Tuning a minibinder against a Simkania DUF6314 protein

The target was a DUF6314 domain-containing protein from Simkania, possibly just one domain of it. The site lay mostly on beta strands, where hydrophobic residues mixed with arginines and other polar side chains.

Target sequence: MKQQELAGQWTLSRKVFDRERKLVGGMWGTVMFEEIDENQLLYQETVWNISGESTRFLARQTYLYLFNEEGIEIHRHGKKQDVPFLTLPYGKKVVDGHYSCKPDLYALRWVWVNAHLFYTRFSVKGIRKDHTLETLFRR

The starting minibinder, 89 residues long: MLTAEDVFEVAKEVLGAKASEIEVEKIEGYDDDDEDDEDAANRPAFAVKYGDLYILVSRVGEVVAVSDPKLIKYAPEITKKLRRTAGLE

This is the structural model for those sequences.
């Protein structure tokens, strides 16, 4: 996975699963990976929940992707943190990242299919949080 | 076990597509020790490209994601035919 392969706009479809692994929601949206430096992309997602004939929910999320020699650092809030939220190694089509922010455990699985398609599974497990997001990114 | 060729033939049939409109890519790179029944059913194993659209299918024939709402209606029949092919009959 290379910076140039991610840069630009993607569409997304997302499923939300609850603690009992039941599908409780769906979202559609867009992502922009904006180049802000030679080794940095700003991930900017905008999503909505379509229920019947209306859009009922709008959410935004940002991350900073730093591309270094060993892999990709993903940072929250669109800016570099002291510790990255997640790290992803290069060279594999299926990669996993983990992050612990007690009591919550976060996991990201990234499945790179081709230049036009990737899929992620993002989960959090904690005392009050237990949900999974499955997202398909396409362009 | 399902193959990319199995997925190709079922997708082509259900979508009513020409062979030139369908491509199937098998997704590799999973660790073998991650396989349980729910993981196998939920994790994508094949990507079906239909024009500019995509359908993701698990190794047991479940449609796990579609790239566009208009593809949702095809998912049950694709899953049904692929389960039959996988020997879940």
């Amino acid at each position: 996975m290379k910076q140039q392969e991610l840069a630009g706009q993607w569409t997304l479809s997302r499923k939300v699963f609850d603690r009992e692994r039941k599908l409780v929601g769906g979202m559609w949206g867009t992502v922009m990976f904006e180049e802000i430096d030679e080794n940095q992309l700003l991930y900017q997602e905008t999503v909505w929940n379509i229920s019947g004939e209306s859009t009922r929910f709008l959410a935004r999320q940002t991350y900073l992707y730093l591309f270094n020699e060993e892999g990709i650092e993903i940072h929250r809030h669109g800016k570099k943190q002291d510790v990255p939220f997640l790290t992803l190694p290069y060279g594999k089509k299926v990669v996993d990242g983990h992050y612990s922010c007690k009591p919550d455990l976060y996991a990201l699985r990234w499945v790179w299919v081709n230049a036009h398609l990737f899929y992620t599974r993002f989960s959090v497990k904690g005392i009050r949080k237990d949900h999974t997001l499955e997202t398909l990114f396409r362009r | 076990m399902l193959t990319a060729e199995d997925v190709f033939e079922v997708a082509k049939e259900v979508l009513g597509a020409k062979a030139s409109e369908i491509e199937v890519e098998k997704i590799e790179g999973y660790d073998d020790d991650d396989e349980d029944d729910e993981d196998a059913a939920n994790r994508p194993a094949f990507a079906v490209k239909y024009g500019d659209l995509y359908i993701l299918v698990s190794r047991v024939g479940e449609v796990v994601a579609v790239s566009d709402p208009k593809l949702i209606k095809y998912a049950p029949e694709i899953t049904k035919k692929l389960r039959r092919t996988a020997g879940l009959e």

All structures and effects on binding here were model predictions, with nothing measured in a lab. Each step altered the baseline, the best design up to that point. Changes always refer to the binder.

Step 1 made E25V/P44F/V64L/S67P. Glu25 had hydrogen-bonded to the target's Asn114, Pro44 had rested on Tyr119, Val64's backbone had bonded to Lys15, and Ser67 had touched Arg138. The variant was predicted to bind far more weakly. It could not be placed reliably on the target, so no single change could be blamed.

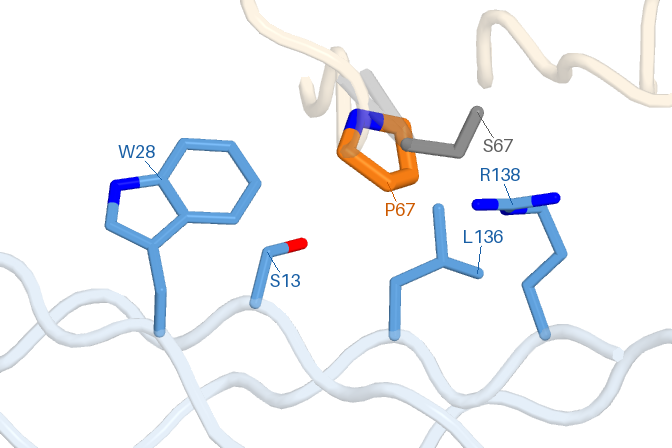
S67P overlaid on the baseline pose near Ser13, Trp28 and Arg138, with the old side chain gray, the new one orange and target residues blue. Here and below, any dashes link polar atoms that lie close in one sampled model; the text follows the consensus of the predictions, so the two can differ.

Step 2 tried Y30R/D39E/P44R/Y54N. Tyr30 had lain against the target's Val94, Arg109 and Val111, and Tyr54 against Leu117 and Arg138. Asp39 had formed a salt bridge with Arg121, and Pro44 had met Tyr119. Predicted affinity decreased sharply, with no dependable pose. Losing two aromatic rings while adding positive charge near target arginines may have contributed.

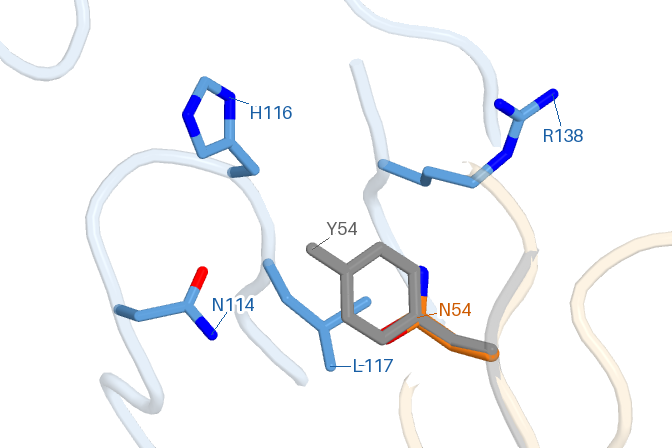
Y54N superimposed on the baseline pose, near the target's Leu117 and Arg138.

In step 3, Y30M/L53Y/S67Y/P69M replaced Tyr30 on its largely hydrophobic patch, Leu53 and Ser67 beside the target's Arg138, and Pro69 against Trp28. This was a much poorer predicted binder. Its placement was uncertain, leaving no contacts to explain the loss.

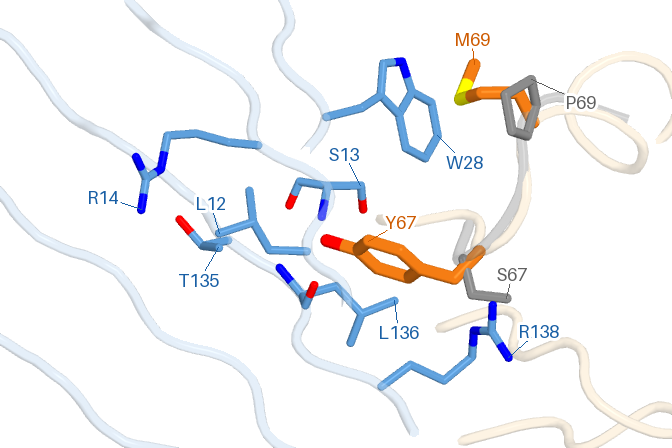
S67Y and P69M on the baseline pose, with the target's Trp28, Leu136 and Arg138.

Step 4 was P44Q alone, at the loop proline resting on the target's Tyr119. It was predicted to diminish binding greatly, and no convincing complex emerged. Proline both stiffens a loop and offers a nonpolar ring to an aromatic neighbor, and flexible, polar glutamine probably did neither job.

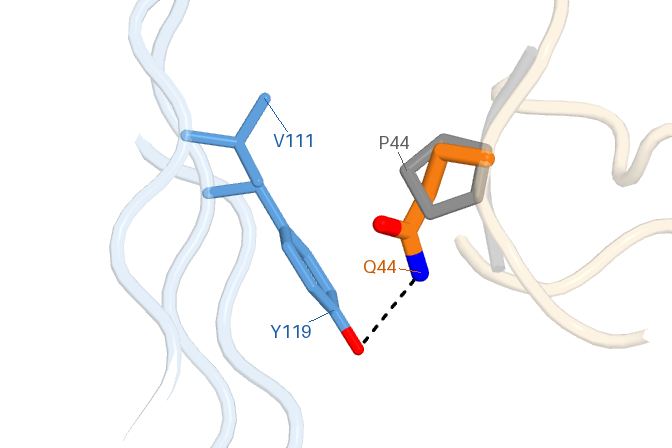
P44Q beside the target's Val111 and Tyr119.

Step 5 combined R43Q/Y54E/S67T. Arg43 had sat near the target's like-charged Arg109, Tyr54 had covered Leu117 and Arg138, and Ser67 had also met Arg138. Predicted affinity fell steeply, and the pose became unreliable. Any relief from repulsion may have been outweighed by putting a carboxylate beside hydrophobic Leu117.

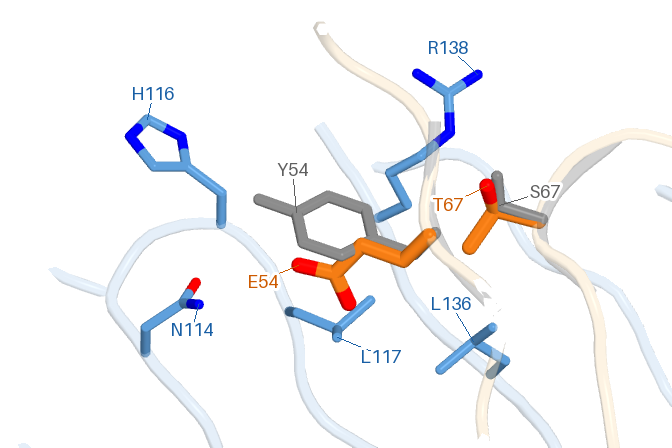
Y54E and S67T overlaid on the baseline pose, near the target's Leu117, Leu136 and Arg138.

Step 6 isolated E25V, at the strand glutamate bonded to the target's Asn114. The design was predicted to bind much more weakly. Val25 made no lasting contact, and Tyr30 lost touch with the target's Arg109 and Val111. Valine's side chain cannot hydrogen-bond, and losing that link may have loosened the adjoining loop.

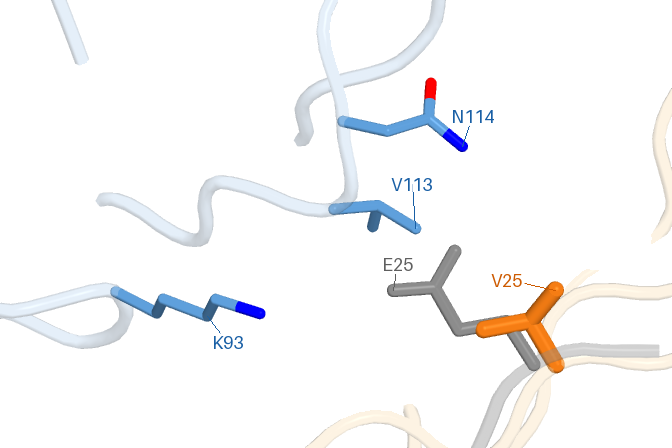
E25V with the target's Lys93, Val113 and Asn114.

Step 7 put E25K at the same partner of Asn114. The result was a far poorer predicted binder with no trustworthy pose. Lysine cannot accept a hydrogen bond as glutamate can, and the target's nearby Lys93 may have repelled it.

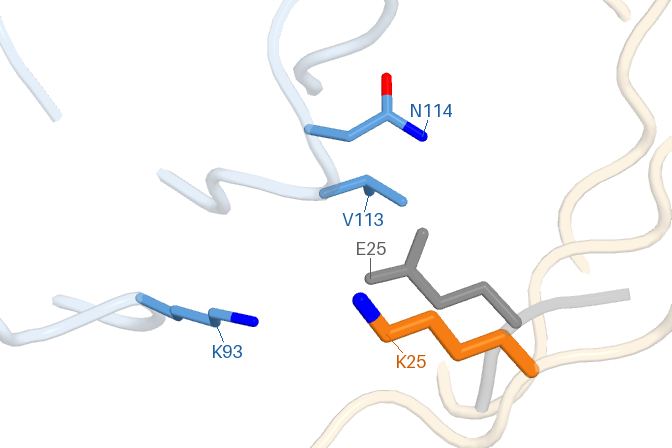
E25K with the target's Lys93, Val113 and Asn114.

Step 8, A47R, changed a strand alanine that had only grazed the target's Val113 and Leu117. Predicted affinity decreased drastically, and the binder found no clear position. A long, charged side chain probably fitted badly in this tight hydrophobic spot.

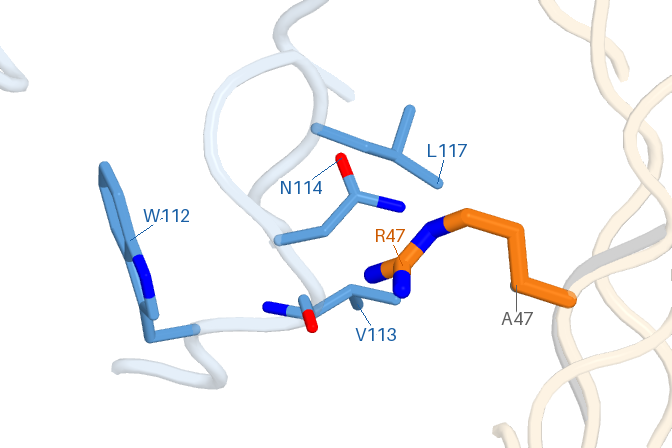
A47R superimposed on the baseline pose, near the target's Val113 and Leu117.

Step 9 tried A47V at that same lightly touching alanine. This was predicted to diminish binding severely. Val47 did contact the target's Val113, but the binder's Ile27 moved from Val113 to Val111, Glu25 lost Asn114, and Tyr30 lost Arg109. Even modest extra bulk seemed to displace neighboring contacts.

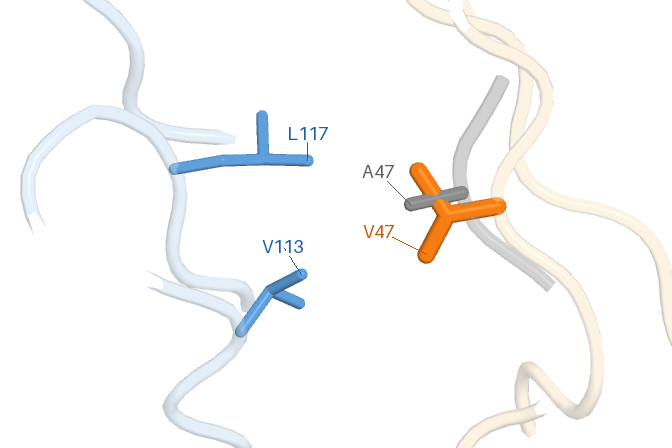
A47V beside the target's Val113 and Leu117.

Step 10 made L56M, at a strand leucine lying against the target's Tyr119 and Leu136. The variant was predicted to bind more tightly and became the baseline. Met56 kept Leu136 and exchanged Tyr119 for Leu117. Its unbranched, flexible side chain may have settled more easily between the target's leucines.

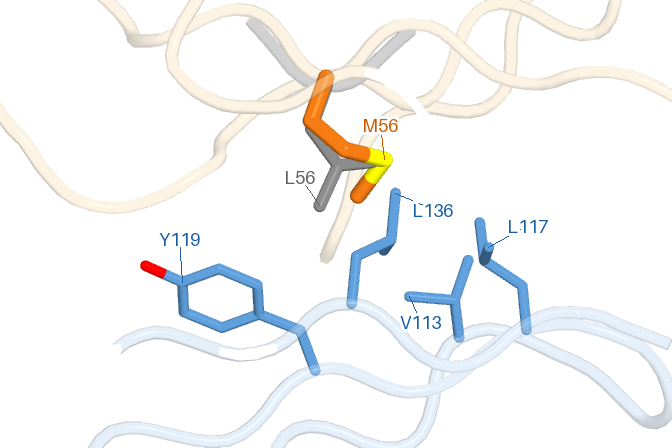
L56M among the target's Val113, Leu117, Tyr119 and Leu136.

Step 11 introduced D34E/E35D/E38W/V66Y. Asp34 had lacked a regular partner, Glu35 had formed salt bridges with the target's Arg109 and Arg121, Glu38 had paired with Arg21, and Val66's backbone had bonded to Ser13. Predicted affinity was essentially unchanged, so the baseline stayed. In a shifted pose, Trp38 lay against the target's Phe17, Arg21, Arg121 and Thr132, while Tyr66 kept Ser13 and added Trp28. However, Asp35 held no salt bridge, Glu25 lost Asn114, and the binder's Asp52 lost its backbone bond to Arg138. Gains and losses apparently cancelled.

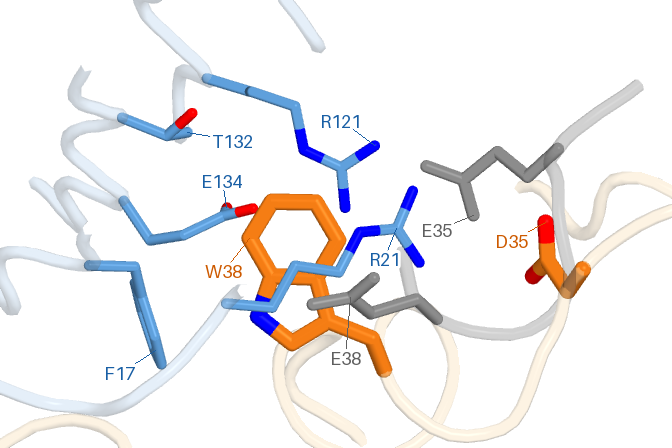
E38W and E35D near the target's Phe17, Arg21 and Arg121, with the old binder overlaid on the new pose.

Step 12 was E25L/D39E/P44S. Glu25 had bonded to the target's Asn114, Asp39 had bridged to Arg21 and Arg121, and Pro44 had met Tyr119. The design was predicted to bind far more weakly and could not be positioned with confidence. Losing the polar group at 25 and the proline at 44 were both plausible causes, given the earlier single changes.

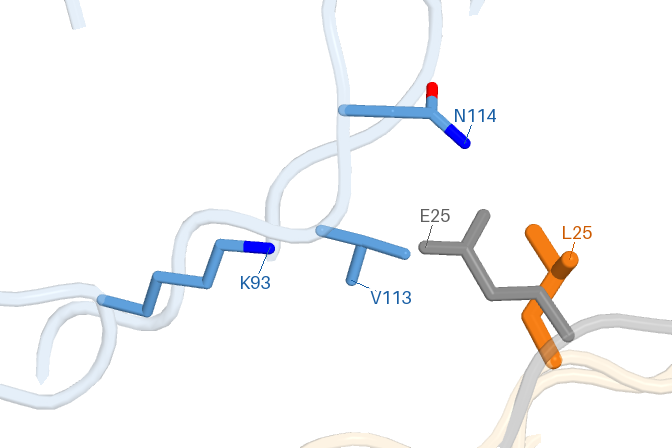
E25L with the target's Lys93, Val113 and Asn114.

Step 13 made E25Q/E38K/D39E/D68E. Glu25 had bonded to the target's Asn114, Glu38 to Arg21, and Asp39 to Arg21 and Arg121, while Asp68 had brushed Trp28. Predicted affinity increased, and all four changes were carried forward. Gln25 kept Asn114 and added a hydrogen bond to the backbone of Val113, plausibly because an amide donates as well as accepts. Glu39 lay along Arg121 in a salt bridge, Glu68 reached Arg138, and Lys38 had no consistent partner. Glutamate's extra length may have helped, though no change was tested alone.

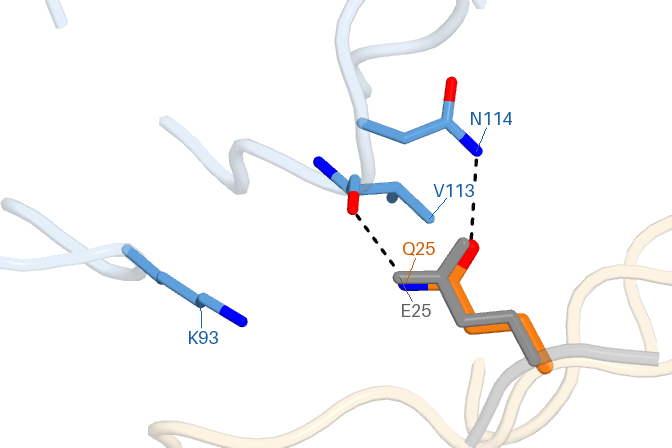
E25Q with the target's Lys93, Val113 and Asn114.

Step 14, V64P, altered the strand residue whose backbone bonded to the target's Lys15. It gave a much poorer predicted binder. Pro64 only skimmed Lys15, Glu35 lost Arg109, Met56 lost Leu117, and the binder's Asp33 came near the target's like-charged Asp96. Proline lacks a backbone NH and distorts strands, which probably broke the pairing.

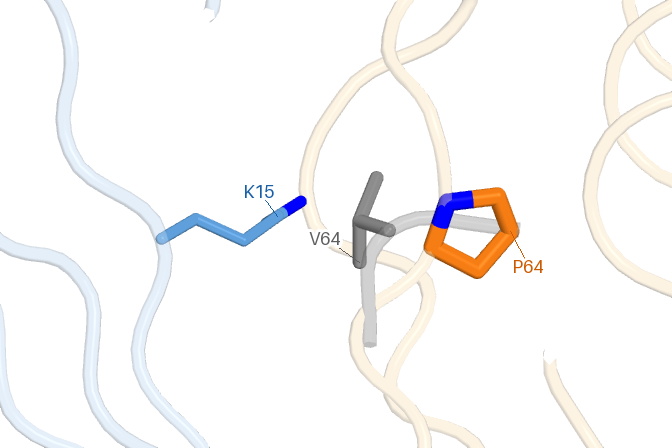
V64P beside the target's Lys15.

Step 15 tried E35P/Y54I/V64F/V66A. Glu35 had paired with the target's Arg109, Tyr54 had covered Leu117 and Arg138, and the backbones of Val64 and Val66 had bonded to Lys15 and Ser13. Together the changes were predicted to diminish binding heavily. No credible pose remained, perhaps because a salt bridge, an aromatic ring and two strand-favoring valines went at once.

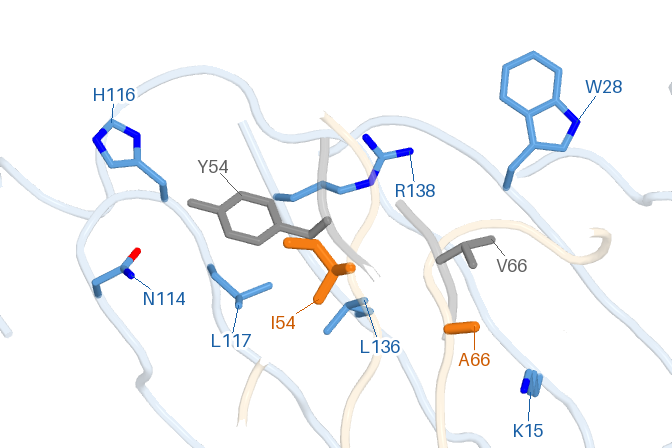
Y54I and V66A near the target's Lys15, Trp28, Leu117 and Arg138.

In step 16, D34A/Y54P/V63T/V66L replaced unpartnered Asp34, Tyr54 on the target's Leu117 and Arg138, Val63 at the fringe of Lys15, and Val66, backbone-bonded to Ser13. Predicted affinity dropped a long way, and the complex was poorly defined. Proline within a binder strand was a likely culprit, though it was not isolated.

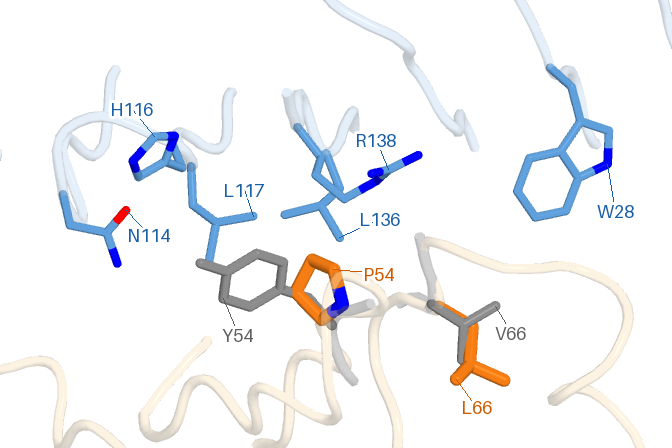
V66L and Y54P on the baseline pose, near the target's Trp28, Leu117 and Arg138.

Step 17 combined N42I/M56L/R59E. Asn42 had just reached the target's Arg21, Met56 had touched Leu117 and Leu136, and Arg59 had made no persistent contact. The set was predicted to boost binding and became the baseline. Ile42 lay against the target's Arg21 and Arg121, whose hydrocarbon stems can suit a nonpolar neighbor. Leu56 returned to Tyr119 and Leu136, and the binder's Ala65 gained Tyr119. Glu59 stayed unpartnered but may have complemented the site's positive charge. Since methionine had been favored at 56 on its own, the reversal may not have contributed.

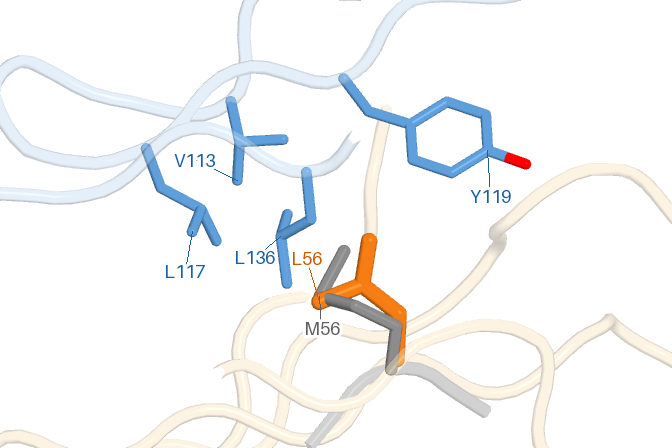
M56L among the target's Val113, Leu117, Tyr119 and Leu136.

Step 18 made E28S/A47V/E68L/P69V. Glu28 had grazed the target's Lys93 and Val94, and Ala47 its Val113 and Leu117. Glu68 had paired with Arg138, and Pro69 had rested on Trp28. The variant was predicted to bind more weakly and was set aside. Ser28 remained peripheral, Leu68 lost the salt bridge, and Val69 met the target's Ile50 instead. Val47 pressed against Val113 and Leu117, while Ile27 moved to Val111 and Gln25 lost its hydrogen bonds. This echoed step 9, again suggesting crowding.

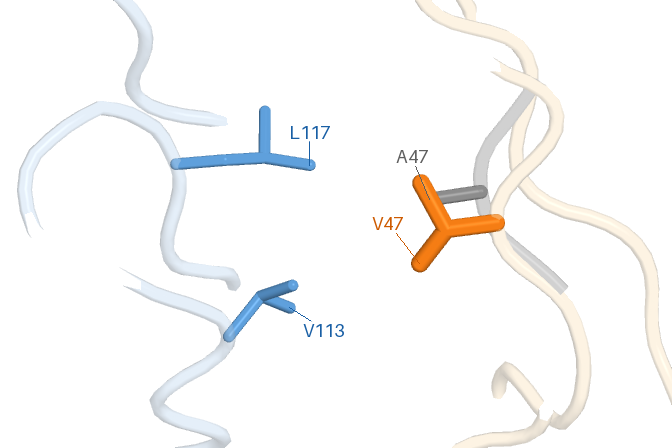
A47V beside the target's Val113 and Leu117.

The best design came from step 17. It carried E25Q/E38K/D39E/N42I/R59E/D68E, with position 56 back at leucine. It had a confidently modelled interface and was predicted to bind far more tightly than the start.

Final sequence: MLTAEDVFEVAKEVLGAKASEIEVQKIEGYDDDDEDDKEAAIRPAFAVKYGDLYILVSEVGEVVAVSEPKLIKYAPEITKKLRRTAGLE

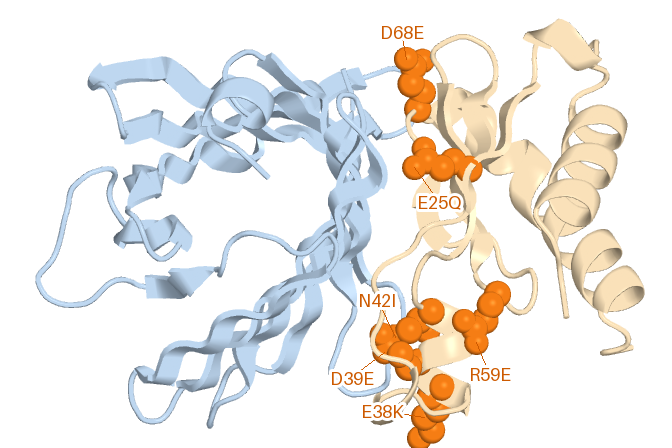
The final complex, with the target pale blue, the binder pale orange and side chains that differ from the start as orange spheres.

The predictions favored a binder that paired its backbone with the target's Ser13 and Lys15, here through Val66 and Val64, and covered the hydrophobic face alongside. Ile27 met the target's Val113, Tyr30 met Val94 and Val111, Pro44 met Tyr119, and Tyr54 met Leu117 and Arg138. Leucine or methionine served at 56 against Leu136, and Pro69 rested on Trp28. The case for the binder's two tyrosines and Pro69 was less direct, since they were only replaced in combinations.

Around that core, the predictions favored glutamine or glutamate at binder position 25, facing the target's Asn114. The best design also set glutamates at 35, 39 and 68 against the target's Arg109, Arg121 and Arg138, and isoleucine at 42 against Arg21 and Arg121. The predictions argued against enlarging Ala47, putting nonpolar or positive side chains at 25, giving up Pro44, or placing proline in the pairing strand.